Minibinder design against a DUF4440 domain-containing protein

The target is a DUF4440 domain-containing protein from Bacteroidota.

Target sequence: MKLNPTKNYLKMFGGMLLLGFLLSCAQGPTNLTEEISEANNAFIDAFNAHDAKTLASVYTSDGILLPPNYEKLEGTEALEGFWESIFEMGVDHASLETVYAEGHGDSAYEEGKFLLYSADDDVLDQGKYILIWKKVDGTWKIHIDIWNSSMPLPEPTDPEESEEVNSE

Starting binder sequence: ELSEEEKKYIRLKRLRRLKRRMLRRFKEKVRKRLDDSDDDDDDFDAFFPFDPDASEDERIEGFQLWRMQQILSNLERRIEKYEREQQ

The two are predicted to dock like this:
């Protein structure tokens, strides 16, 4: 939307050094950050539709999830099952904010922030993530996804209730 | 148009409803897990998502319970903040 590649190409004949830099926009951090941020829309749309199958397809076929306090998950079937379990908890929709991305060619990494919401737009959780992206057949897909919450851990509420859990 | 006090009250009422709904779901999952247990030793599995001897379904359920507990604790914290501000 912001740039027309054909127009930029036509302008490049007049300034080789600057045009060379623009032609290498896949190398530039600012351009890649926007590209990765747009690629996150596929994740957000599938998440917000509660479509775990489509959500798993946003990852590479050998995609990896590294959730907090859980074992590593690999592959489309495992990822689909995991995201289904998240929707079952009552998480309704998510927002992602790309802080920046860097990479070269068909590989990139992204730092970002997330929020998870109830159906009434109340924040259930918030945190940060790193994604490793790979471009597969012209499409950015997530290869490795690691995140954790920025919210405080649970405090002991009632010693009797907490002791039931930890009394040994 | 609603005042700021009325907006805060509506948000507090929504958070309380959300907490009750989440807590009910959490307690039902815990109760079902306890009913399916062979004995009373269920504390570790309920709040820790990894147990290499548990089935895949049991480990995912443990993760769900752990995450729901974190969500509930944070909802409680937010509700207490609004209650203090209403006083």
């Amino acid at each position: 939307m912001k740039l027309n590649p054909t127009k930029n190409y036509l302008k490049m004949f007049g300034g080789m050094l600057l045009l060379g830099f623009l032609l290498s926009c896949a190398q530039g951090p600012t351009n890649l950050t926007e590209e990765i941020s747009e690629a996150n829309n596929a994740f957000i749309d599938a998440f917000n539709a509660h479509d775990a199958k489509t959500l798993a397809s946003v990852y590479t076929s050998d995609g990896i999830l590294l959730p907090p306090n859980y074992e590593k998950l690999e592959g489309t079937e495992a990822l689909e099952g995991f995201w289904e379990s998240i929707f079952e908890m009552g998480v309704d929709h998510a927002s992602l904010e790309t802080v920046y991305a860097e990479g070269h060619g068909d590989s990139a990494y992204e730092e970002g922030k997330f929020l998870l919401y109830s159906a009434d737009d109340d924040v259930l959780d918030q945190g940060k993530y790193i994604l490793i992206w790979k471009k597969v057949d012209g499409t950015w897909k997530i290869h490795i996804d690691i995140w954790n919450s920025s919210m405080p851990l649970p405090e002991p509420t009632d010693p009797e209730e907490s002791e039931e859990v930890n009394s040994e | 148009e609603l005042s700021e006090e009325e907006k805060k009250y509506i948000r507090l009422k929504r958070l309380r409803r959300l907490k009750r709904r989440m807590l009910r779901r959490f307690k039902e999952k815990v109760r079902k897990r306890l009913d399916d247990s062979d004995d009373d030793d269920d504390d570790f599995d309920a709040f820790f998502p990894f147990d290499p001897d548990a089935s895949e379904d049991e480990r995912i359920e443990g993760f769900q319970l752990w995450r729901m507990q974190q969500i509930l604790s944070n909802l409680e914290r937010r509700i207490e903040k609004y209650e203090r501000e209403q006083q």

All structures and binding effects here are model predictions, and experiments might show something different.

Round 1 made two changes in the binder's second helix, R67L and R77M. Arg67 had rested against the target's Met89 and formed a salt bridge with its Asp125, while Arg77 had hydrogen bonded to the backbone of target Leu153. The predicted effect was positive, and this design became the baseline. Leu67 kept the Met89 contact without the salt bridge, and Met77 settled against target Pro154. Nonpolar side chains probably suited these nonpolar partners, though neither change was tested alone.

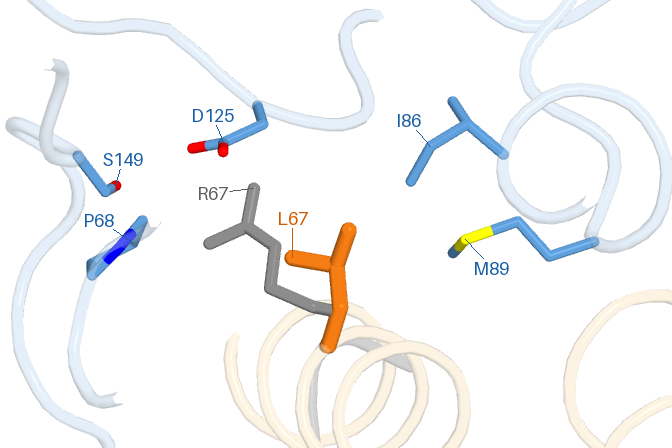
R67L near target Met89 and Asp125, with the old side chain gray, the new one orange and target residues blue. Each close-up shows one of several predicted models, with close polar atoms joined by dashes; only those that persist from model to model count as bonds in the text.

Round 2 paired L18F in the first helix with E56A in the second. Leu18 had touched the target's Asp122 and Leu124, and Glu56 its Ala78. The predicted effect was negative, so both were dropped. Phe18 reached only Leu124, Ala56 lost its hold on the target, and binder Arg78 lost its hydrogen bond to the backbone of target Val123. A poorly fitting ring, the shortened side chain or both could have been responsible.

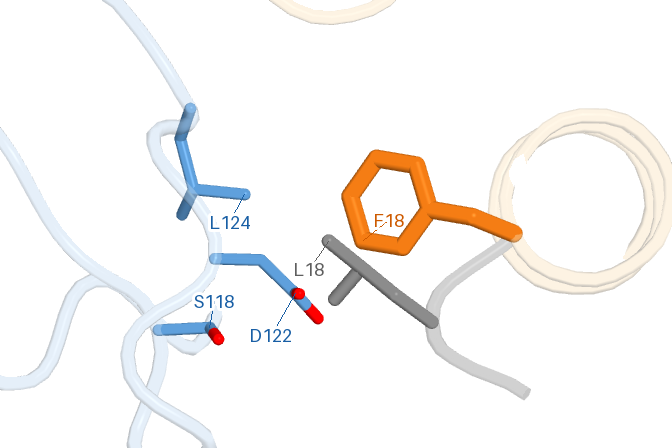
L18F with target Ser118, Asp122 and Leu124.

Round 3 tried I71V in the second helix, where Ile71 lay against target Leu124. The change had a strongly negative predicted effect and was discarded. The model could no longer place the binder with confidence, leaving no contacts to interpret. Valine is only one carbon smaller, which suggests that this hydrophobic spot needed isoleucine's full reach.

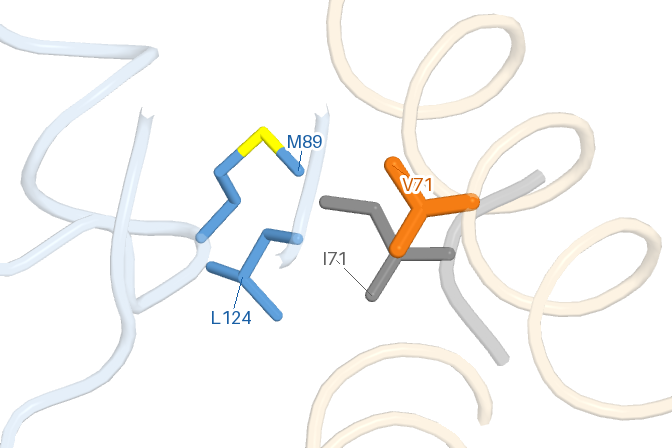
I71V with target Met89 and Leu124.

In round 4 the change was Q64A, also in the second helix. Gln64 had hydrogen bonded to the backbone of target Ser85 and leaned on that residue and Met89. The predicted effect was negative, and glutamine stayed. Ala64 retained only Met89, and contacts shifted elsewhere, with binder Arg14 losing its bond to the backbone of target Asp120. Glutamine's amide probably helped fix the binder against the target helix, which a methyl group could not do.

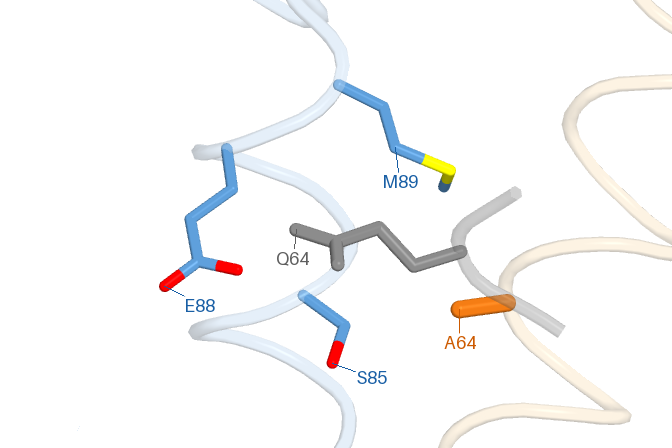
Q64A with target Ser85, Glu88 and Met89.

Round 5 introduced R59Q in the second helix. Arg59 had lain against target Tyr70, with a backbone hydrogen bond between them. The predicted effect was strongly positive, making this the new baseline. Gln59 itself only grazed target Tyr70 and Glu71, but its neighbors gained: binder Gly62 formed a backbone hydrogen bond with Tyr70, binder Trp66 met the same tyrosine, and binder Phe63 reached target Trp147. Removing the long arginine may have let the helix seat more closely.

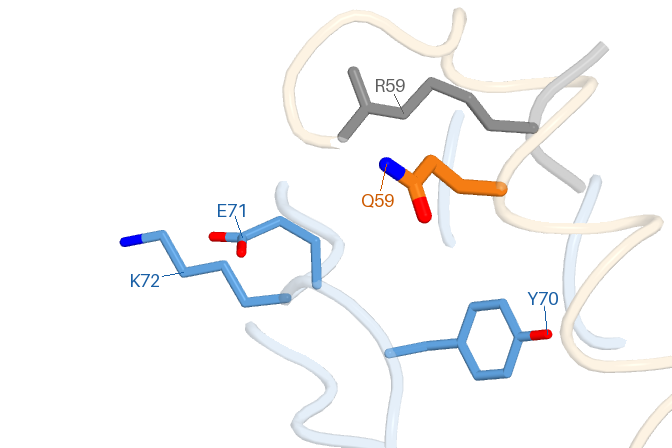
R59Q with target Tyr70, Glu71 and Lys72.

Round 6 combined K29L in the first helix with F50P in the loop between the helices. Lys29 had formed a salt bridge with target Glu88, and Phe50 had touched target Tyr70 and Glu71. Together they had a positive predicted effect, and both entered the baseline. Leu29 lay against Glu88, while Pro50 kept only Tyr70. Proline may have stiffened the loop, but the contacts did not explain the gain, and neither change could be credited alone.

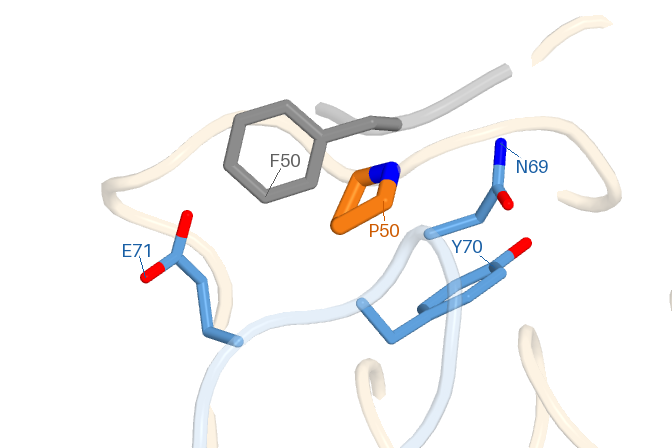
F50P with target Asn69, Tyr70 and Glu71.

Round 7 tested G62S in the second helix, where Gly62 had its backbone hydrogen bond with target Tyr70. The predicted effect was neutral, and the baseline stood. Ser62 kept that bond and added hydrogen bonding and close contact with the tyrosine. There seemed to be room for a small side chain, though the cost of taking a hydroxyl out of water may have offset the benefit.

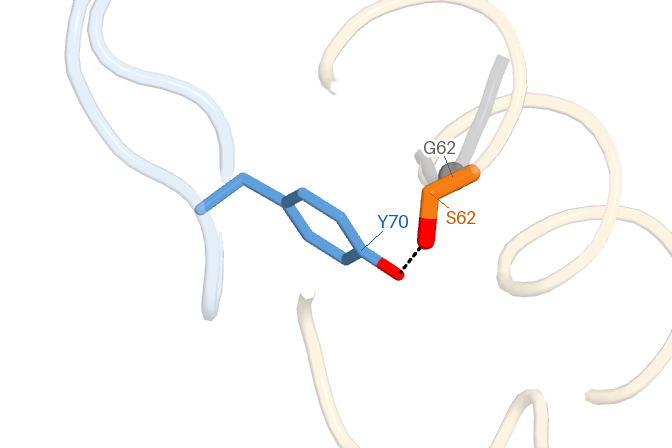
G62S beside target Tyr70.

Round 8 made D45E at a loop position with no lasting contact with the target. The prediction hardly moved, so aspartate was kept. Glu45 also stayed clear of the target, and a slightly longer side chain of the same charge presumably altered little.

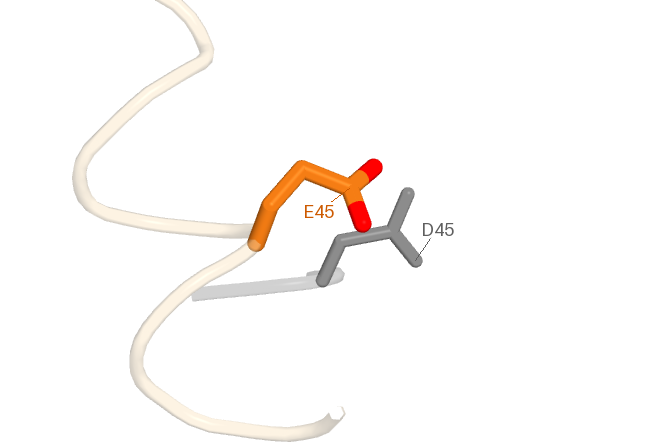
D45E, with no target residue near enough to draw.

Round 9 joined R11K in the first helix to G62S. Arg11 had had no stable partner on the target, and Gly62 had its backbone bond to target Tyr70. With a neutral predicted effect, the pair was not adopted. Lys11 formed a salt bridge with target Asp122, and Ser62 behaved as before. Salt bridges at the edge of an interface compete with water, which may be why this one added so little.

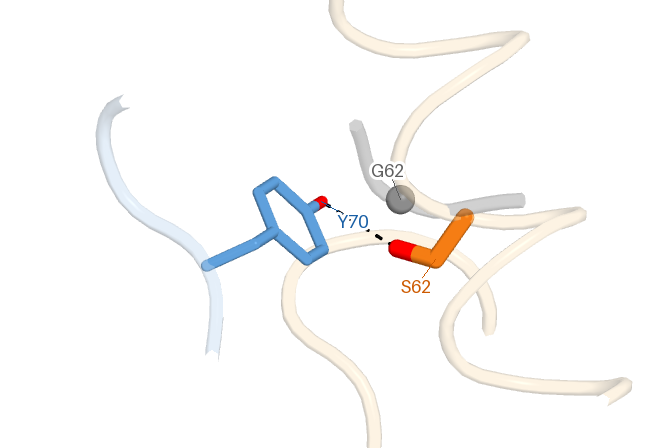
G62S and target Tyr70 in the design that also carried R11K.

In round 10, R24A shortened a first-helix residue that had not engaged the target. The predicted effect was negligible, and the baseline was unchanged. Ala24 made no contact either, so the arginine's charge appeared dispensable.

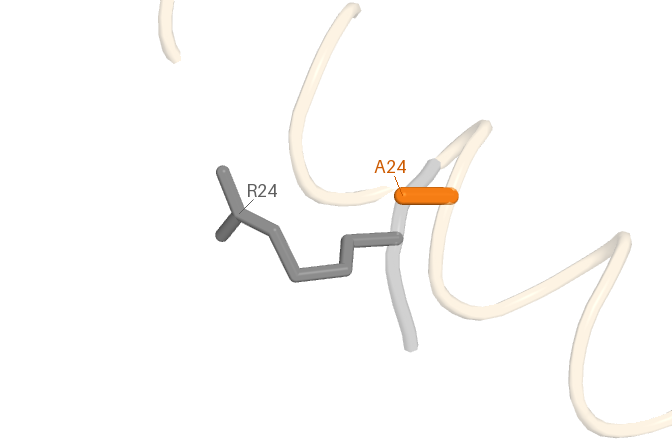
R24A, with no target residue in drawing range.

Round 11 brought Q59V and S73W into the second helix. Gln59 had sat against target Glu71 in the baseline, and Ser73 had just brushed target Pro154. The predicted effect was neither positive nor negative, and both were set aside. Val59 touched target Tyr70, Glu71 and Leu73, while Trp73 spread over target Pro152, Leu153 and Pro154. Unless the changes cancelled out, the added coverage mattered little, and the gain in round 5 likely owed more to losing arginine than to gaining glutamine.

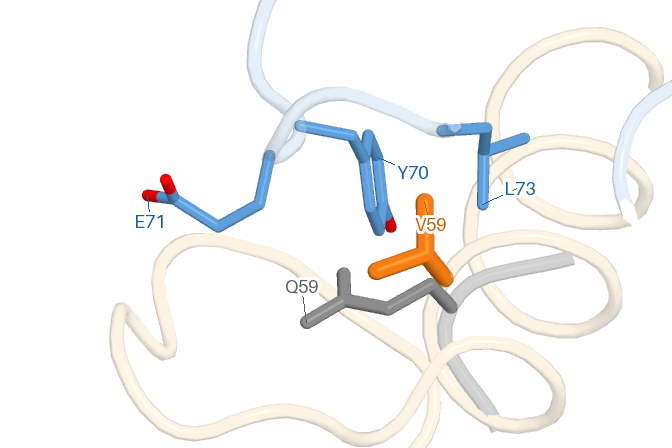
Q59V with target Tyr70, Glu71 and Leu73.

Round 12 tried L72M at a second-helix position that had stayed off the target. It made no real difference to the prediction and was not kept. Met72 likewise found no partner, so this was probably just an exchange of similar side chains outside the interface.

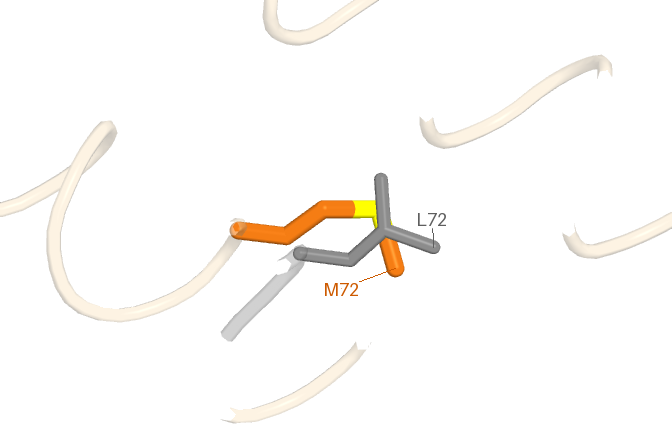
L72M, with no target residue close enough to show.

Round 13 coupled F48N in the loop with S73A. Phe48 had made a backbone hydrogen bond with target Tyr70, and Ser73 had lightly touched target Pro154. The predicted effect was neutral, leaving the baseline in place. Asn48 lost touch with the target, Ala73 rested on Pro154, and binder Pro52 picked up target Glu71. The loop's new contact may have compensated for the lost one.

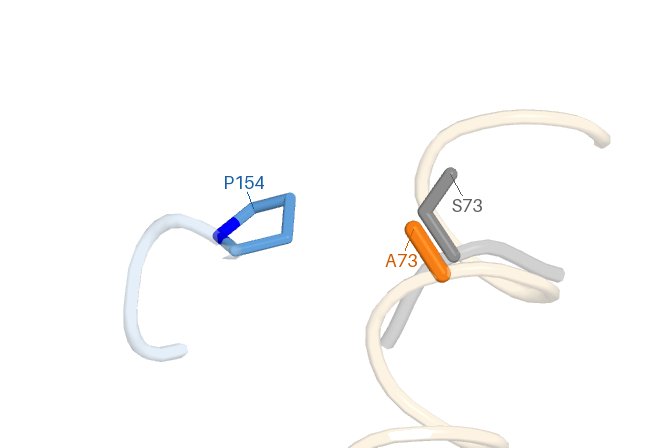
S73A beside target Pro154.

Round 14 put G62S together with Y82L, near the end of the second helix. Gly62 had bonded to target Tyr70 through the backbone, whereas Tyr82 had had no regular contact with the target. No clear effect was predicted, and neither change was retained. Ser62 again engaged Tyr70, and Leu82 remained outside the interface, which likely explained its lack of influence.

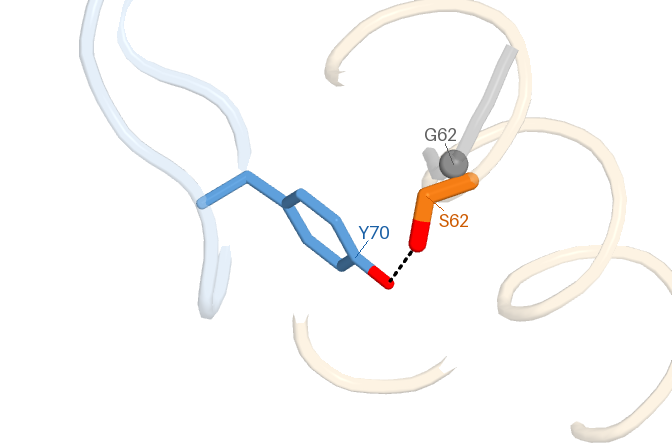
G62S and target Tyr70 in the design that also carried Y82L.

Round 15 made P49L in the loop and Q64H. Pro49 had skimmed the target's Asn69 and Tyr70, while Gln64 had touched its Ser85 and Met89 and hydrogen bonded to Glu88 and the Ser85 backbone. The predicted effect was strongly negative, and the pair was rejected. Leu49 only brushed Tyr70. His64 kept Met89 and bonded to Ser85, but lost the bonds to the backbone and to Glu88, and binder Phe63 parted from target Trp147. Given round 4, a rigid ring failing to match glutamine's geometry was a plausible cause, though P49L may have contributed.

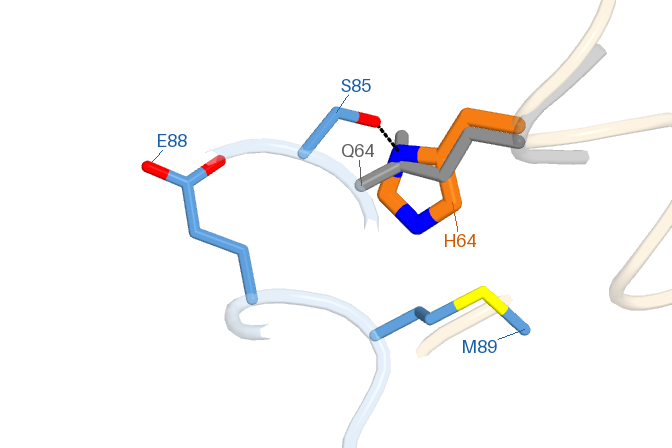
Q64H with target Ser85, Glu88 and Met89.

Round 16 combined R25K in the first helix with G62S. Arg25 had touched target Met89 and hydrogen bonded to the backbone of target Glu88, and Gly62 had its usual bond to target Tyr70. The predicted effect came out neutral, so the baseline held. Lys25 lay along Glu88 and Met89 without the hydrogen bond, and Ser62 repeated its earlier contacts. A long, positively charged side chain of either kind seemed adequate at position 25.

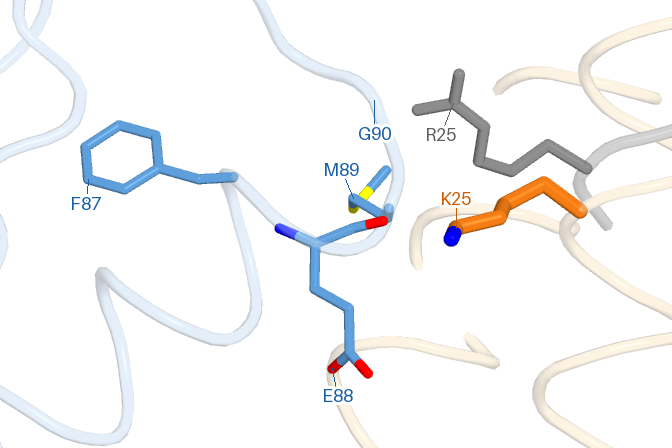
R25K with target Phe87, Glu88, Met89 and Gly90.

Round 17 tested P49Y, replacing the loop proline that had skimmed target Asn69 and Tyr70. The prediction was essentially unchanged, and proline was retained. Tyr49 made only glancing contact with Tyr70, and binder Pro52 met target Glu71. This tolerance of a large residue pointed further toward Q64H as the problem in round 15, although leucine was never tried alone.

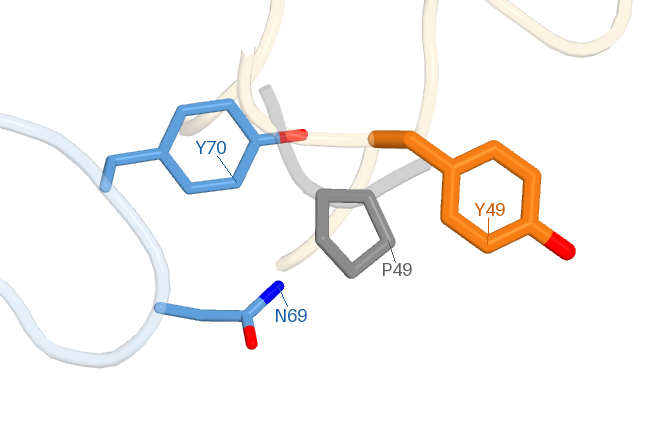
P49Y with target Asn69 and Tyr70.

The best design was the baseline from round 6, carrying K29L, F50P, R59Q, R67L and R77M. It was predicted to bind far better than the starting design, with a confidently modelled interface.

Final binder sequence: ELSEEEKKYIRLKRLRRLKRRMLRRFKELVRKRLDDSDDDDDDFDAFFPPDPDASEDEQIEGFQLWLMQQILSNLEMRIEKYEREQQ

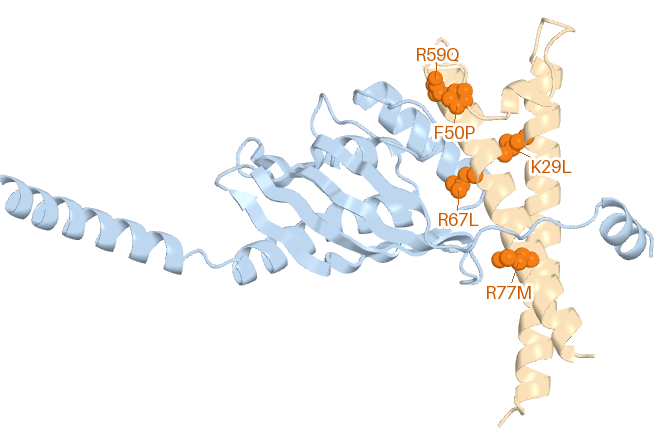
The final complex, with the target pale blue, the binder pale orange and side chains that differ from the start as orange spheres.

For this target, the predictions favored a largely hydrophobic face on the binder's second helix. Ile71 met target Leu124, Leu67 and Met68 covered target Met89, and Met77 met target Pro152 and Pro154. The aromatic Phe63 and Trp66, never varied, flanked target Tyr70, with Phe63 also reaching target Phe82 and Trp147. Among these residues, position 64 needed glutamine's amide for target Ser85 and Glu88. At the edges, binder Arg14, Arg21 and Lys32 paired with the target's acidic Asp122, Asp120 and Glu88, respectively.

The predictions argued against arginine at binder position 59, where shorter side chains did better, and against shrinking Ile71 or replacing Gln64. Leu18 and Glu56 were best left alone, though they were only changed together. Extra contacts from positions 11, 62 and 73 brought no predicted gain, nor did changes away from the interface.